# Nanobody design against a Motilimonas DUF3283 family protein

Target sequence: MKQSYNLALLPSDEKQGIEVDKQAAYDVWKVQTGEQPEFYLEQQKAKFNSEQALAIYVQGIEKYKKMPA

Starting nanobody, numbered sequentially rather than by an antibody scheme: QVQLQESGGGLVAAGGSLRLSCAASGNISFFAAVGWYRQAPGKERELVASIISGWVRVYADSVKGRFTISRDNAKNTVYLAMASLKPEDTAVYYCAAGRWAFDDDEPDFDFEYLYWGQGTQVTVSS

Predicted structure:
């Protein structure tokens, strides 16, 4: 069942962190569905120029690779 | 598969407190959203509180300042501390865990809740 949150009302730093986490989940999904190769995740890391954003992304791809199907 | 089991519900007087627990059979830290929903008779199920991305806490306006969501990753458990309870908090409370919902295009801000507990009844008497 899908449920929507209005995340636009969150503080900017929380919203930005959630957006990075969502990108990590989306990129993992693309790799797991075969739309992108595994090395795609390493390529995507280059898009982040903040240590904080990169850390959120790296933690995200690790946890979403392990999520039960 | 992940199984979720709520506990801690019961009958409590208005102004009282309860703490709900949700034990998971799998690692809940892997989910994009873990939290609590409730459904009162004749009403739609509504969000109570959720932890998003592992660290952002979201609450329904009706419970802000009274309810606190937390989790213990070592125990694989999510909690809902409820204080200053009111008769309108009477409902079945459900624990739920979900992932980011994706269409074929771009990421959304939506979640797909894959696992639900059986629910625990909370009844607040006046």
């Amino acid at each position: 069942m899908k449920q929507s949150y209005n995340l636009a009302l969150l503080p900017s730093d929380e919203k930005q962190g959630i957006e990075v986490d969502k990108q990590a989940a989306y990129d993992v999904w693309k790799v797991q569905t075969g739309e992108q190769p595994e090395f795609y995740l390493e390529q995507q890391k280059a898009k982040f120029n903040s240590e904080q954003a990169l850390a959120i992304y790296v933690q995200g791809i690790e946890k979403y690779k392990k999520m039960p199907a | 598969q992940v199984q979720l089991q709520e506990s801690g519900g019961g009958l409590v007087a208005a102004g009282g407190s309860l703490r709900l627990s949700c034990a998971a059979s799998g690692n809940i830290s892997f989910f994009a959203a873990v939290g609590w929903y409730r459904q009162a008779p004749g009403k739609e199920r509504e969000l109570v509180a959720s932890i998003i991305s592992g660290w952002v806490r979201v609450y329904a306006d009706s419970v802000k300042g009274r309810f606190t969501i937390s989790r213990d990753n070592a125990k694989n458990t999510v909690y809902l501390a409820m204080a200053s309870l009111k008769p309108e908090d009477t409902a079945v409370y459900y624990c739920a865990a979900g992932r980011w919902a994706f269409d074929d295009d771009e990421p959304d801000f939506d979640f797909e809740y894959l696992y639900w507990g059986q629910g625990t009844q909370v009844t607040v008497s006046s």

All structures and binding changes here are computed predictions, not laboratory measurements.

## CDR1 and its neighbouring loops

Problem: How does the starting nanobody respond to Ala32Thr, Val56Thr and Asp103Thr?

Solution: Predicted affinity falls sharply. Thr32 hydrogen-bonds to target Tyr64, where alanine packed, Thr56 loses contact with target Glu14, and Thr103 gives up a salt bridge to target Lys2. Any of these could contribute. The starting sequence remains the working design.

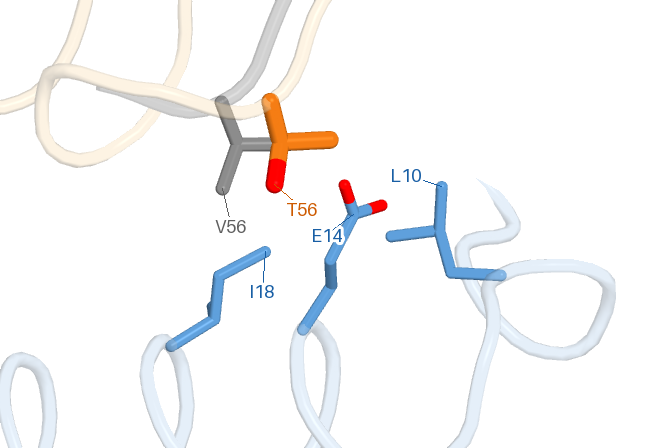
Val56Thr near target Leu10, Glu14 and Ile18, with the old side chain gray, the new one orange and target residues blue. Each close-up shows one of several predicted models, with close polar atoms joined by dashes; some don't hold up in repeat predictions, and the text doesn't count them.

Problem: What follows from Ser29Asp, Asp104Leu and Pro107Ser?

Solution: Predicted affinity holds about level, and the candidate is set aside. Position 29 only grazes target Lys63, and 104 has no lasting contact. Ser107 loses proline's backbone hydrogen bond to target Lys22, apparently a dispensable one.

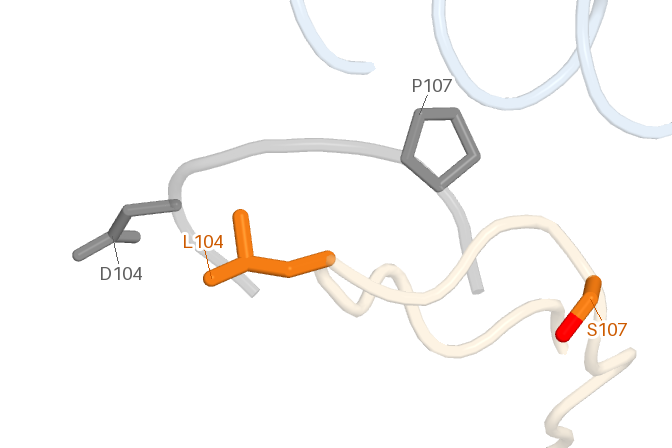
Pro107Ser and Asp104Leu, with the old binder overlaid on the new pose and no target residue near enough to draw.

Problem: What does Phe30Trp do in CDR1?

Solution: The calculation is indifferent, so Phe30 stays. Tryptophan still lies against target Lys66, Met67 and Pro68 but leaves Lys63. The larger ring seems to add nothing useful.

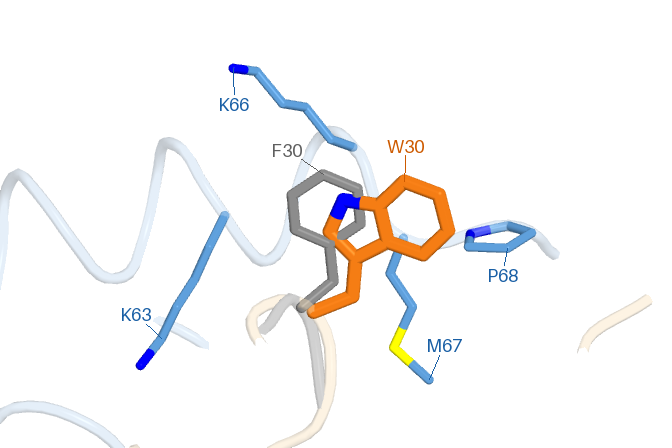
Phe30Trp with target Lys63, Lys66, Met67 and Pro68.

Problem: How does Gly54Ser fare in CDR2?

Solution: Predicted affinity barely moves, and Gly54 stays. The new hydroxyl hydrogen-bonds to target Lys63, while binder Ser53 loses its backbone bond to that lysine, perhaps an even trade.

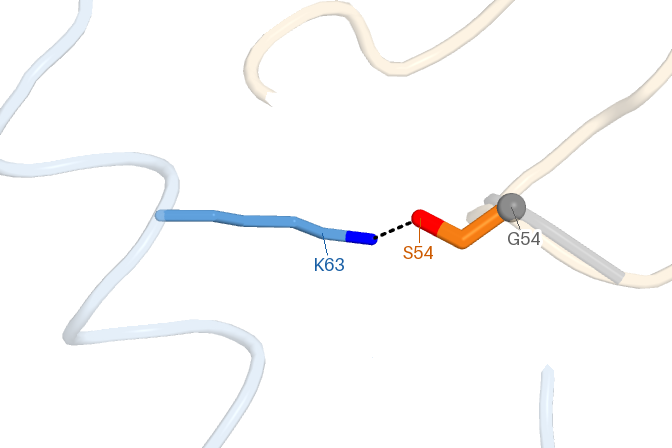
Gly54Ser with target Lys63.

Problem: What is the effect of Ala32Val alone?

Solution: It is predicted to destabilize the complex greatly and is dropped. Alanine rests against target Tyr64, whereas valine only brushes Tyr64 and Asp21. Binder Phe30 and Ser53 also lose contacts with target Lys63. A larger side chain probably disturbs the loop's seating, which could also explain the result with Thr32.

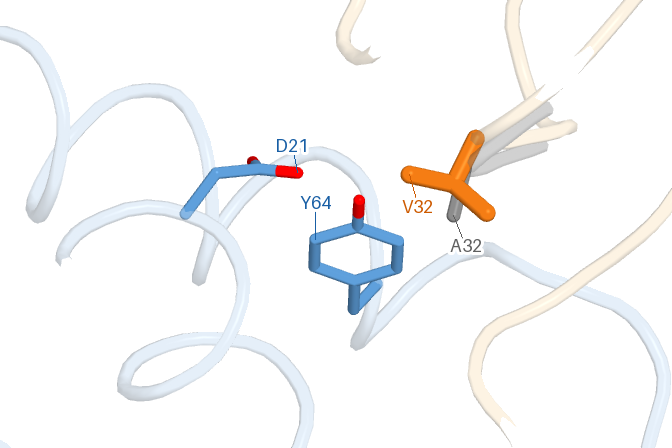
Ala32Val with target Asp21 and Tyr64.

## CDR2 and the far end of CDR3

Problem: What happens with Ser50Met, Ile52Leu and Trp55Tyr?

Solution: The calculation disfavors this candidate, which is discarded. Met50 touches target Tyr5 but loses serine's hydrogen bond to it, and binder Tyr113 loses its bond there too. Leu52 retains target Ile18 but leaves Tyr5 and Leu7, while Tyr55 only skims target Glu14 and Gly17. A looser hold on Tyr5 is one plausible cause.

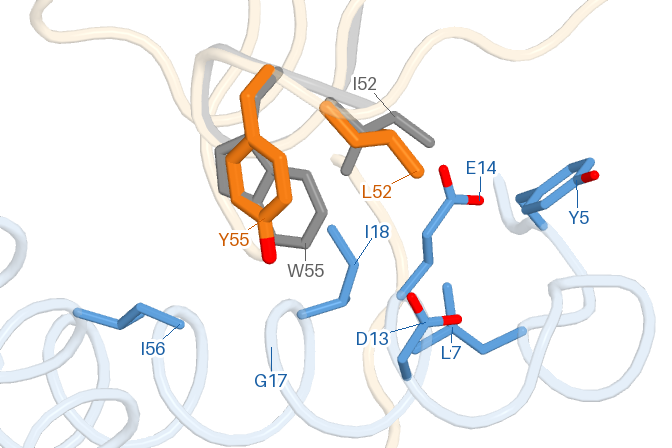
Trp55Tyr and Ile52Leu with target Tyr5, Leu7, Glu14, Gly17 and Ile18.

Problem: What does Tyr115His change?

Solution: Predicted affinity is essentially unchanged, so Tyr115 remains. Tyrosine hardly reaches target Pro68 and Ala69, and histidine finds no stable partner. A new salt bridge from binder Asp110 to target Lys2 brings no evident benefit.

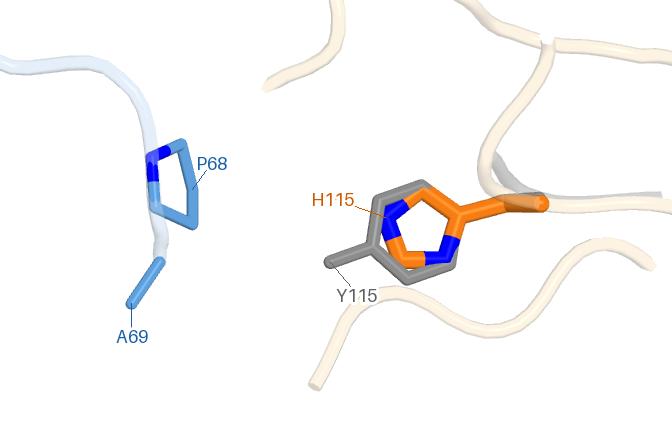
Tyr115His with target Pro68 and Ala69.

Problem: How do Asp110Glu, Phe111Val and Tyr113Ser fare together?

Solution: Predicted affinity rises, and this becomes the working design. All three positions run along the target's N-terminal strand. Glu110 keeps the hydrogen bond to target Ser4, and Val111 keeps both backbone pairing with target Gln3 and packing on Tyr5. Ser113 retains backbone pairing with target Met1 but loses the ring's contacts with Gln3 and Tyr5. Binder Leu47 and Glu112 gain contacts along the strand. Valine's preference for strands may help, though no mutation is isolated.

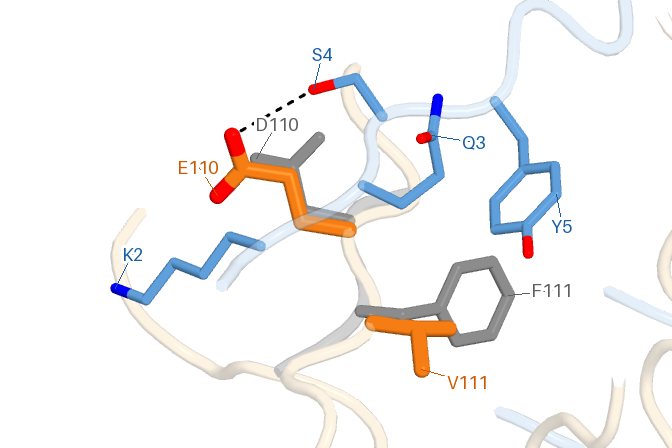
Phe111Val and Asp110Glu with target Lys2, Gln3, Ser4 and Tyr5.

Problem: What do Ser29Gln, Trp55Tyr and Ser113Phe do to this working design?

Solution: The calculation shows no real preference, and none is kept. Gln29 stays marginal, Tyr55 loosens contact with target Glu14 and Gly17, and Phe113 adds packing on target Gln3. Either these effects are small or they cancel.

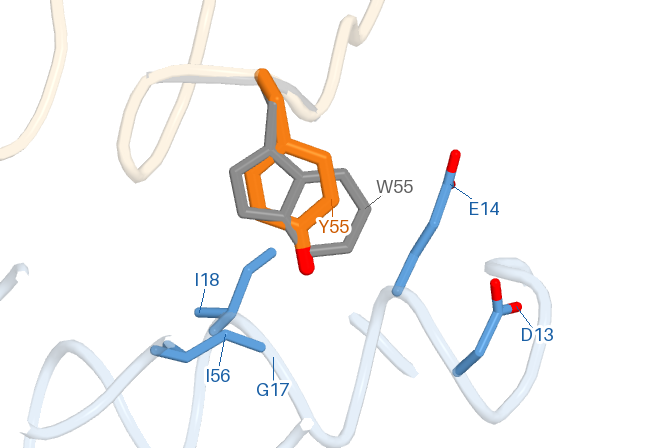
Trp55Tyr with target Asp13, Glu14, Gly17 and Ile18.

## The aromatic contacts

Problem: What comes of Phe30Leu, Phe102Tyr and Ser113Asn?

Solution: Predicted stability is much the same, leaving the working design in place. Leu30 loses target Pro68 but holds Lys63, Lys66 and Met67. Tyr102 covers target Ala25, Tyr26 and Trp29 as phenylalanine did, and Asn113 preserves the backbone pairing. Position 30 seems not to need a ring.

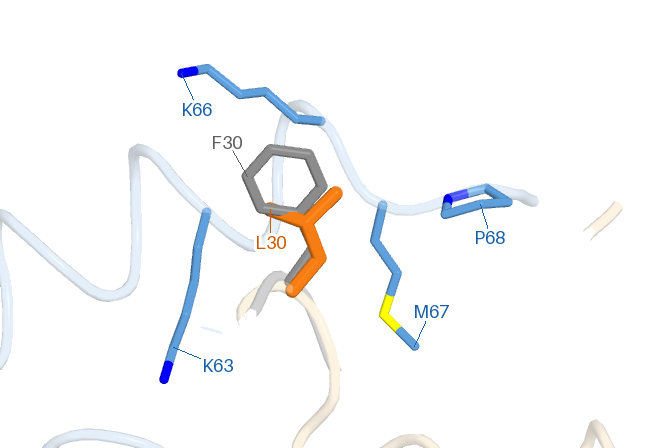
Phe30Leu with target Lys63, Lys66, Met67 and Pro68.

Problem: How is the combination of Phe30Trp, Phe102Tyr and Val111Tyr judged?

Solution: It is strongly disfavored by the calculation and is not kept. Trp30 again leaves target Lys63, and Tyr102 loses target Trp29 while bonding to the Ala25 backbone. Tyr111 packs on target Gln3 instead of Tyr5, and binder Tyr37, Arg45 and Leu47 lose strand contacts. The first two mutations appeared in neutral candidates, making Tyr111 the likeliest cause, though it is not tested alone.

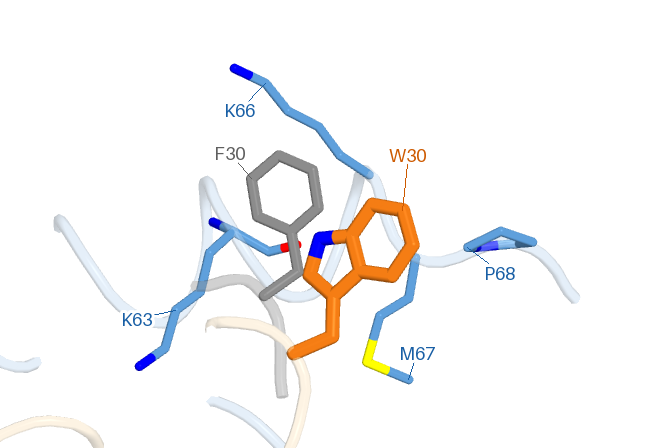
Phe30Trp with target Lys63, Lys66, Met67 and Pro68.

Problem: What results from Ser29Glu, Phe31Tyr and Phe109Arg?

Solution: Predicted affinity falls, so the working design stands. Glu29 remains peripheral, and Tyr31 keeps target Met67 but loses Pro68. Arg109 still touches target Leu7 and forms a salt bridge with Glu19, but gives up packing on Ile18 and Lys22 and backbone pairing with Tyr5. An exposed charge pair may be poor compensation for these losses.

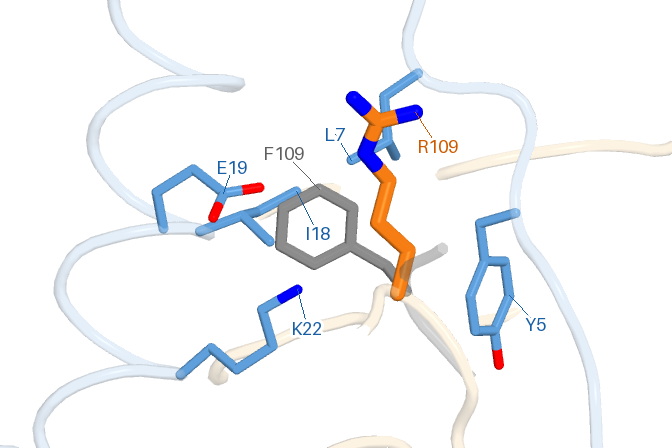
Phe109Arg with target Tyr5, Leu7, Ile18, Glu19 and Lys22.

Problem: What if leucine enters three times, as Ser53Leu, Val58Leu and Phe102Leu?

Solution: The mutations are predicted to destabilize the complex and are dropped. Leu58 still meets target Tyr5 and Leu10, and Leu102 still meets target Ala25, Tyr26 and Trp29. Leu53 packs on target Ile18 and Asp21 but loses the hydrogen bonds to Asp21 and Lys63. Replacing a hydroxyl with hydrocarbon beside a carboxylate may be the cost.

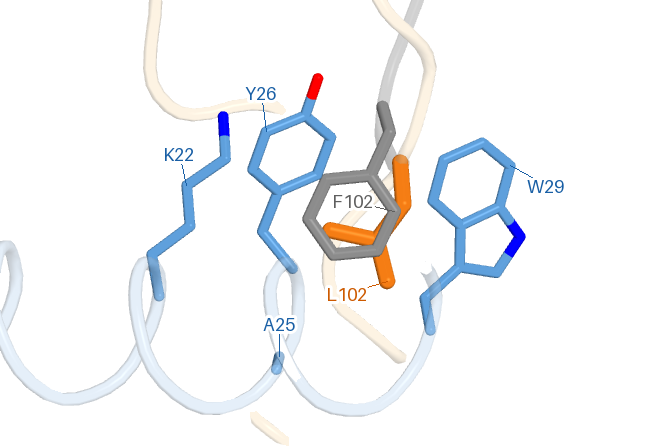
Phe102Leu with target Lys22, Ala25, Tyr26 and Trp29.

## The strand edge and helix faces

Problem: How does the complex respond to Ser50Gly, Ser113Arg and Tyr115Phe?

Solution: Predicted affinity drops steeply, and the candidate is discarded. Gly50 has no hydroxyl to bond with target Tyr5. Arg113 loses backbone pairing with target Met1, which also slips from binder Tyr37 and Arg45. Position 115 had little contact to lose. Together, the changes suggest a strand loosened at two points.

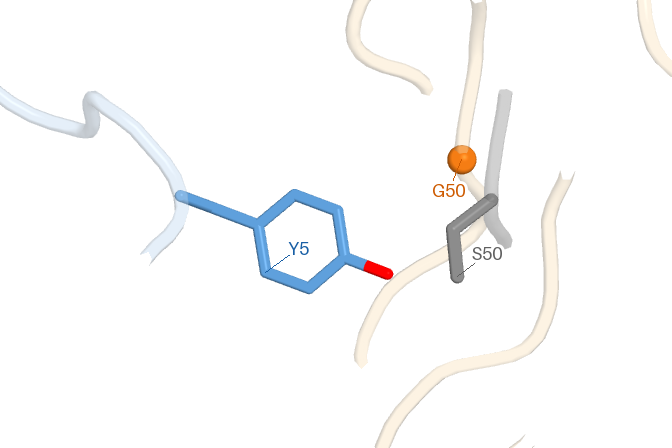
Ser50Gly with target Tyr5.

Problem: What do Phe31Met, Ala32Tyr and Asp108Ser produce?

Solution: The calculation heavily disfavors them, and none carries forward. No reliable binding arrangement emerges, so the new contacts cannot be interpreted. Previously, Phe31 lay against target Met67 and Pro68, while Ala32 and Asp108 made only glancing contacts. Crowding at 32 would fit the valine result.

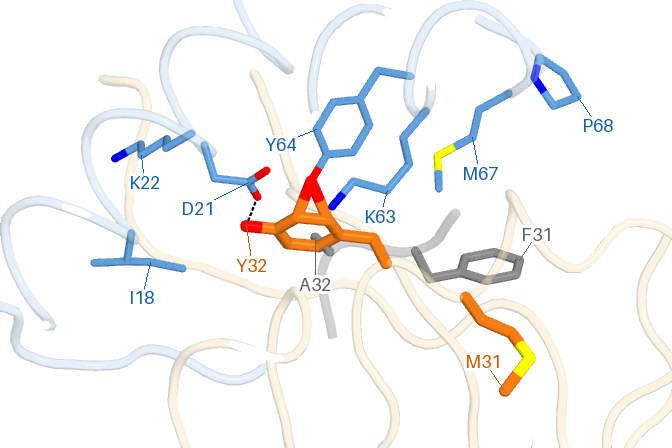
Ala32Tyr and Phe31Met with target Asp21, Tyr64, Met67 and Pro68.

Problem: What is the outcome of Phe30Asn, Phe109Ile and Ser113Tyr?

Solution: This candidate is favored by the calculation and becomes the working design. Asn30 keeps target Lys66 and Met67 but leaves Lys63 and Pro68. Ile109 retains backbone pairing with target Tyr5 and packs on Tyr5 and Leu7, giving up Ile18, Glu19 and Lys22. The restored Tyr113 packs on target Gln3 and Tyr5 and hydrogen-bonds to Tyr5, which serine did not reach. Binder Tyr37 and Glu112 also gain hydrogen bonds to the strand. A closer fit there may explain the gain, but the three mutations cannot be separated.

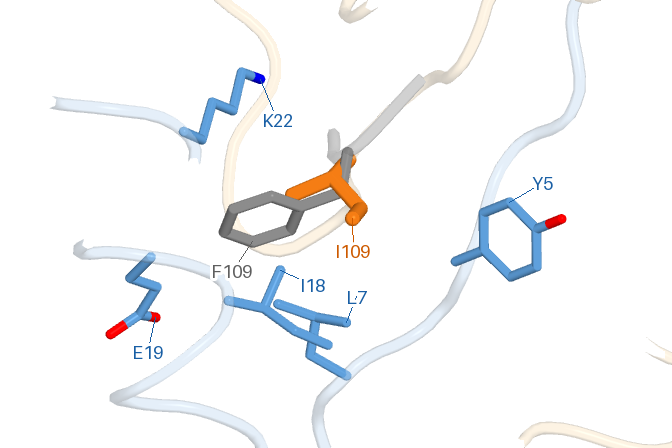
Phe109Ile with target Tyr5, Leu7, Ile18, Glu19 and Lys22.

Problem: What does Trp55Phe do?

Solution: Predicted affinity stays about level, and Trp55 is retained. Packing shifts from target Glu14 to Gly17, suggesting that either ring can rest on this helix.

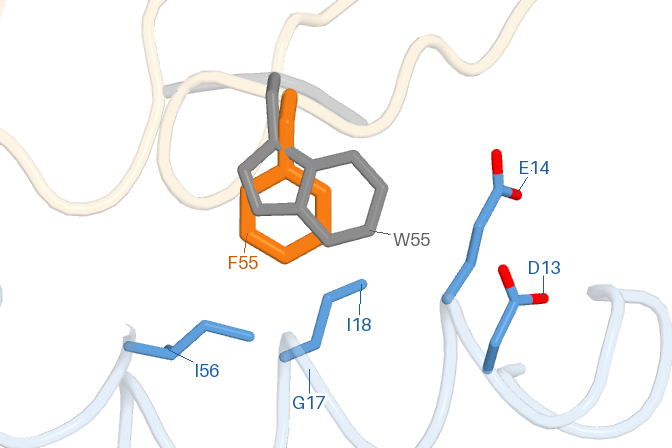
Trp55Phe with target Glu14, Gly17 and Ile18.

Problem: How do Ala32Phe, Arg99Val and Ile109Phe fare?

Solution: A large destabilization is predicted, and the working design is unchanged. Phe32 gains packing on target Asp21 and Tyr64, but binder Trp100 loses its packing and hydrogen bond with Tyr64. Val99 nearly loses target Met67 and lacks arginine's bond to the Pro68 backbone. Phe109 keeps the strand contacts and adds target Ile18. Bulk at 32 is again suspect, although Val99 may contribute.

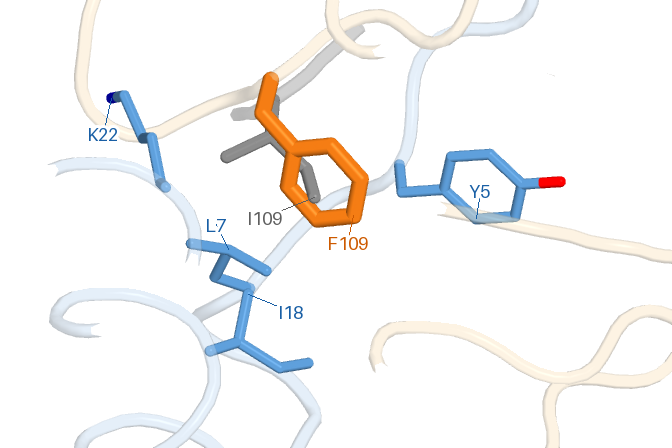
Ile109Phe with target Tyr5, Leu7, Ile18 and Lys22.

Problem: What is the effect of Ala101Ile in CDR3?

Solution: Predicted affinity rises, and the mutation is kept. Alanine scarcely reaches target Lys2 and Lys22. Isoleucine packs against Lys2, and its backbone hydrogen-bonds to Lys22. The larger side chain probably fills space along Lys2's hydrocarbon stem and steadies the loop.

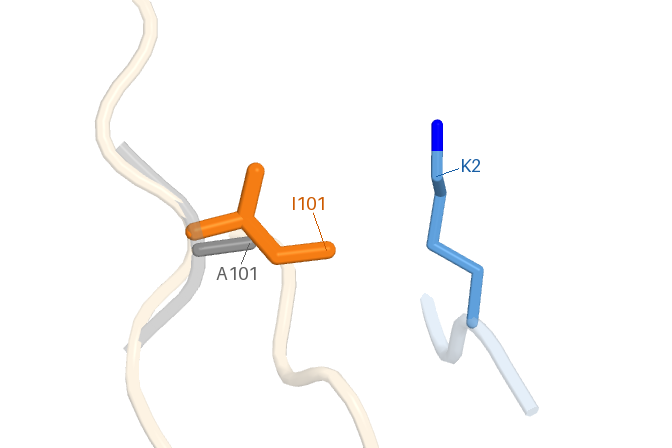
Ala101Ile with target Lys2.

## What the target wants

The best design carries Phe30Asn, Ala101Ile, Phe109Ile, Asp110Glu and Phe111Val. The calculation favors it far above the start and models its interface confidently.

Final sequence: QVQLQESGGGLVAAGGSLRLSCAASGNISNFAAVGWYRQAPGKERELVASIISGWVRVYADSVKGRFTISRDNAKNTVYLAMASLKPEDTAVYYCAAGRWIFDDDEPDIEVEYLYWGQGTQVTVSS

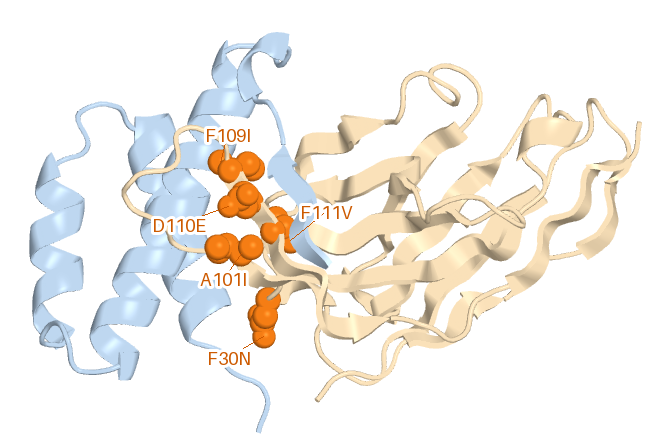
The final complex, with the target pale blue, the binder pale orange and side chains that differ from the start as orange spheres.

The predictions favor a binder that pairs with the target's N-terminal strand, through the backbones of binder residues 109, 111 and 113. Branched hydrophobic side chains suit 109 and 111, and Glu110 bonds to target Ser4. Target Tyr5 is the hub, with hydrogen bonds from binder Ser50 and Tyr113 and packing from Leu47, Ile52 and Val58.

On the helices, the favored design puts binder Ser53's hydroxyl beside target Asp21, Trp100 against target Ile18, Lys22, Ala25 and Tyr64, and Phe102 against target Ala25, Tyr26 and Trp29. Isoleucine at 101, reaching target Lys2, is the one gain traced to a single mutation. Binder positions 29, 30, 55 and 115 appear more tolerant.

Above all, the predictions argue against enlarging Ala32, since every candidate that does so fares far worse. With less certainty, because the mutations came in groups, they also discourage removing the hydroxyls at 50 and 53, placing arginine at 109 or 113, and placing tyrosine at 111.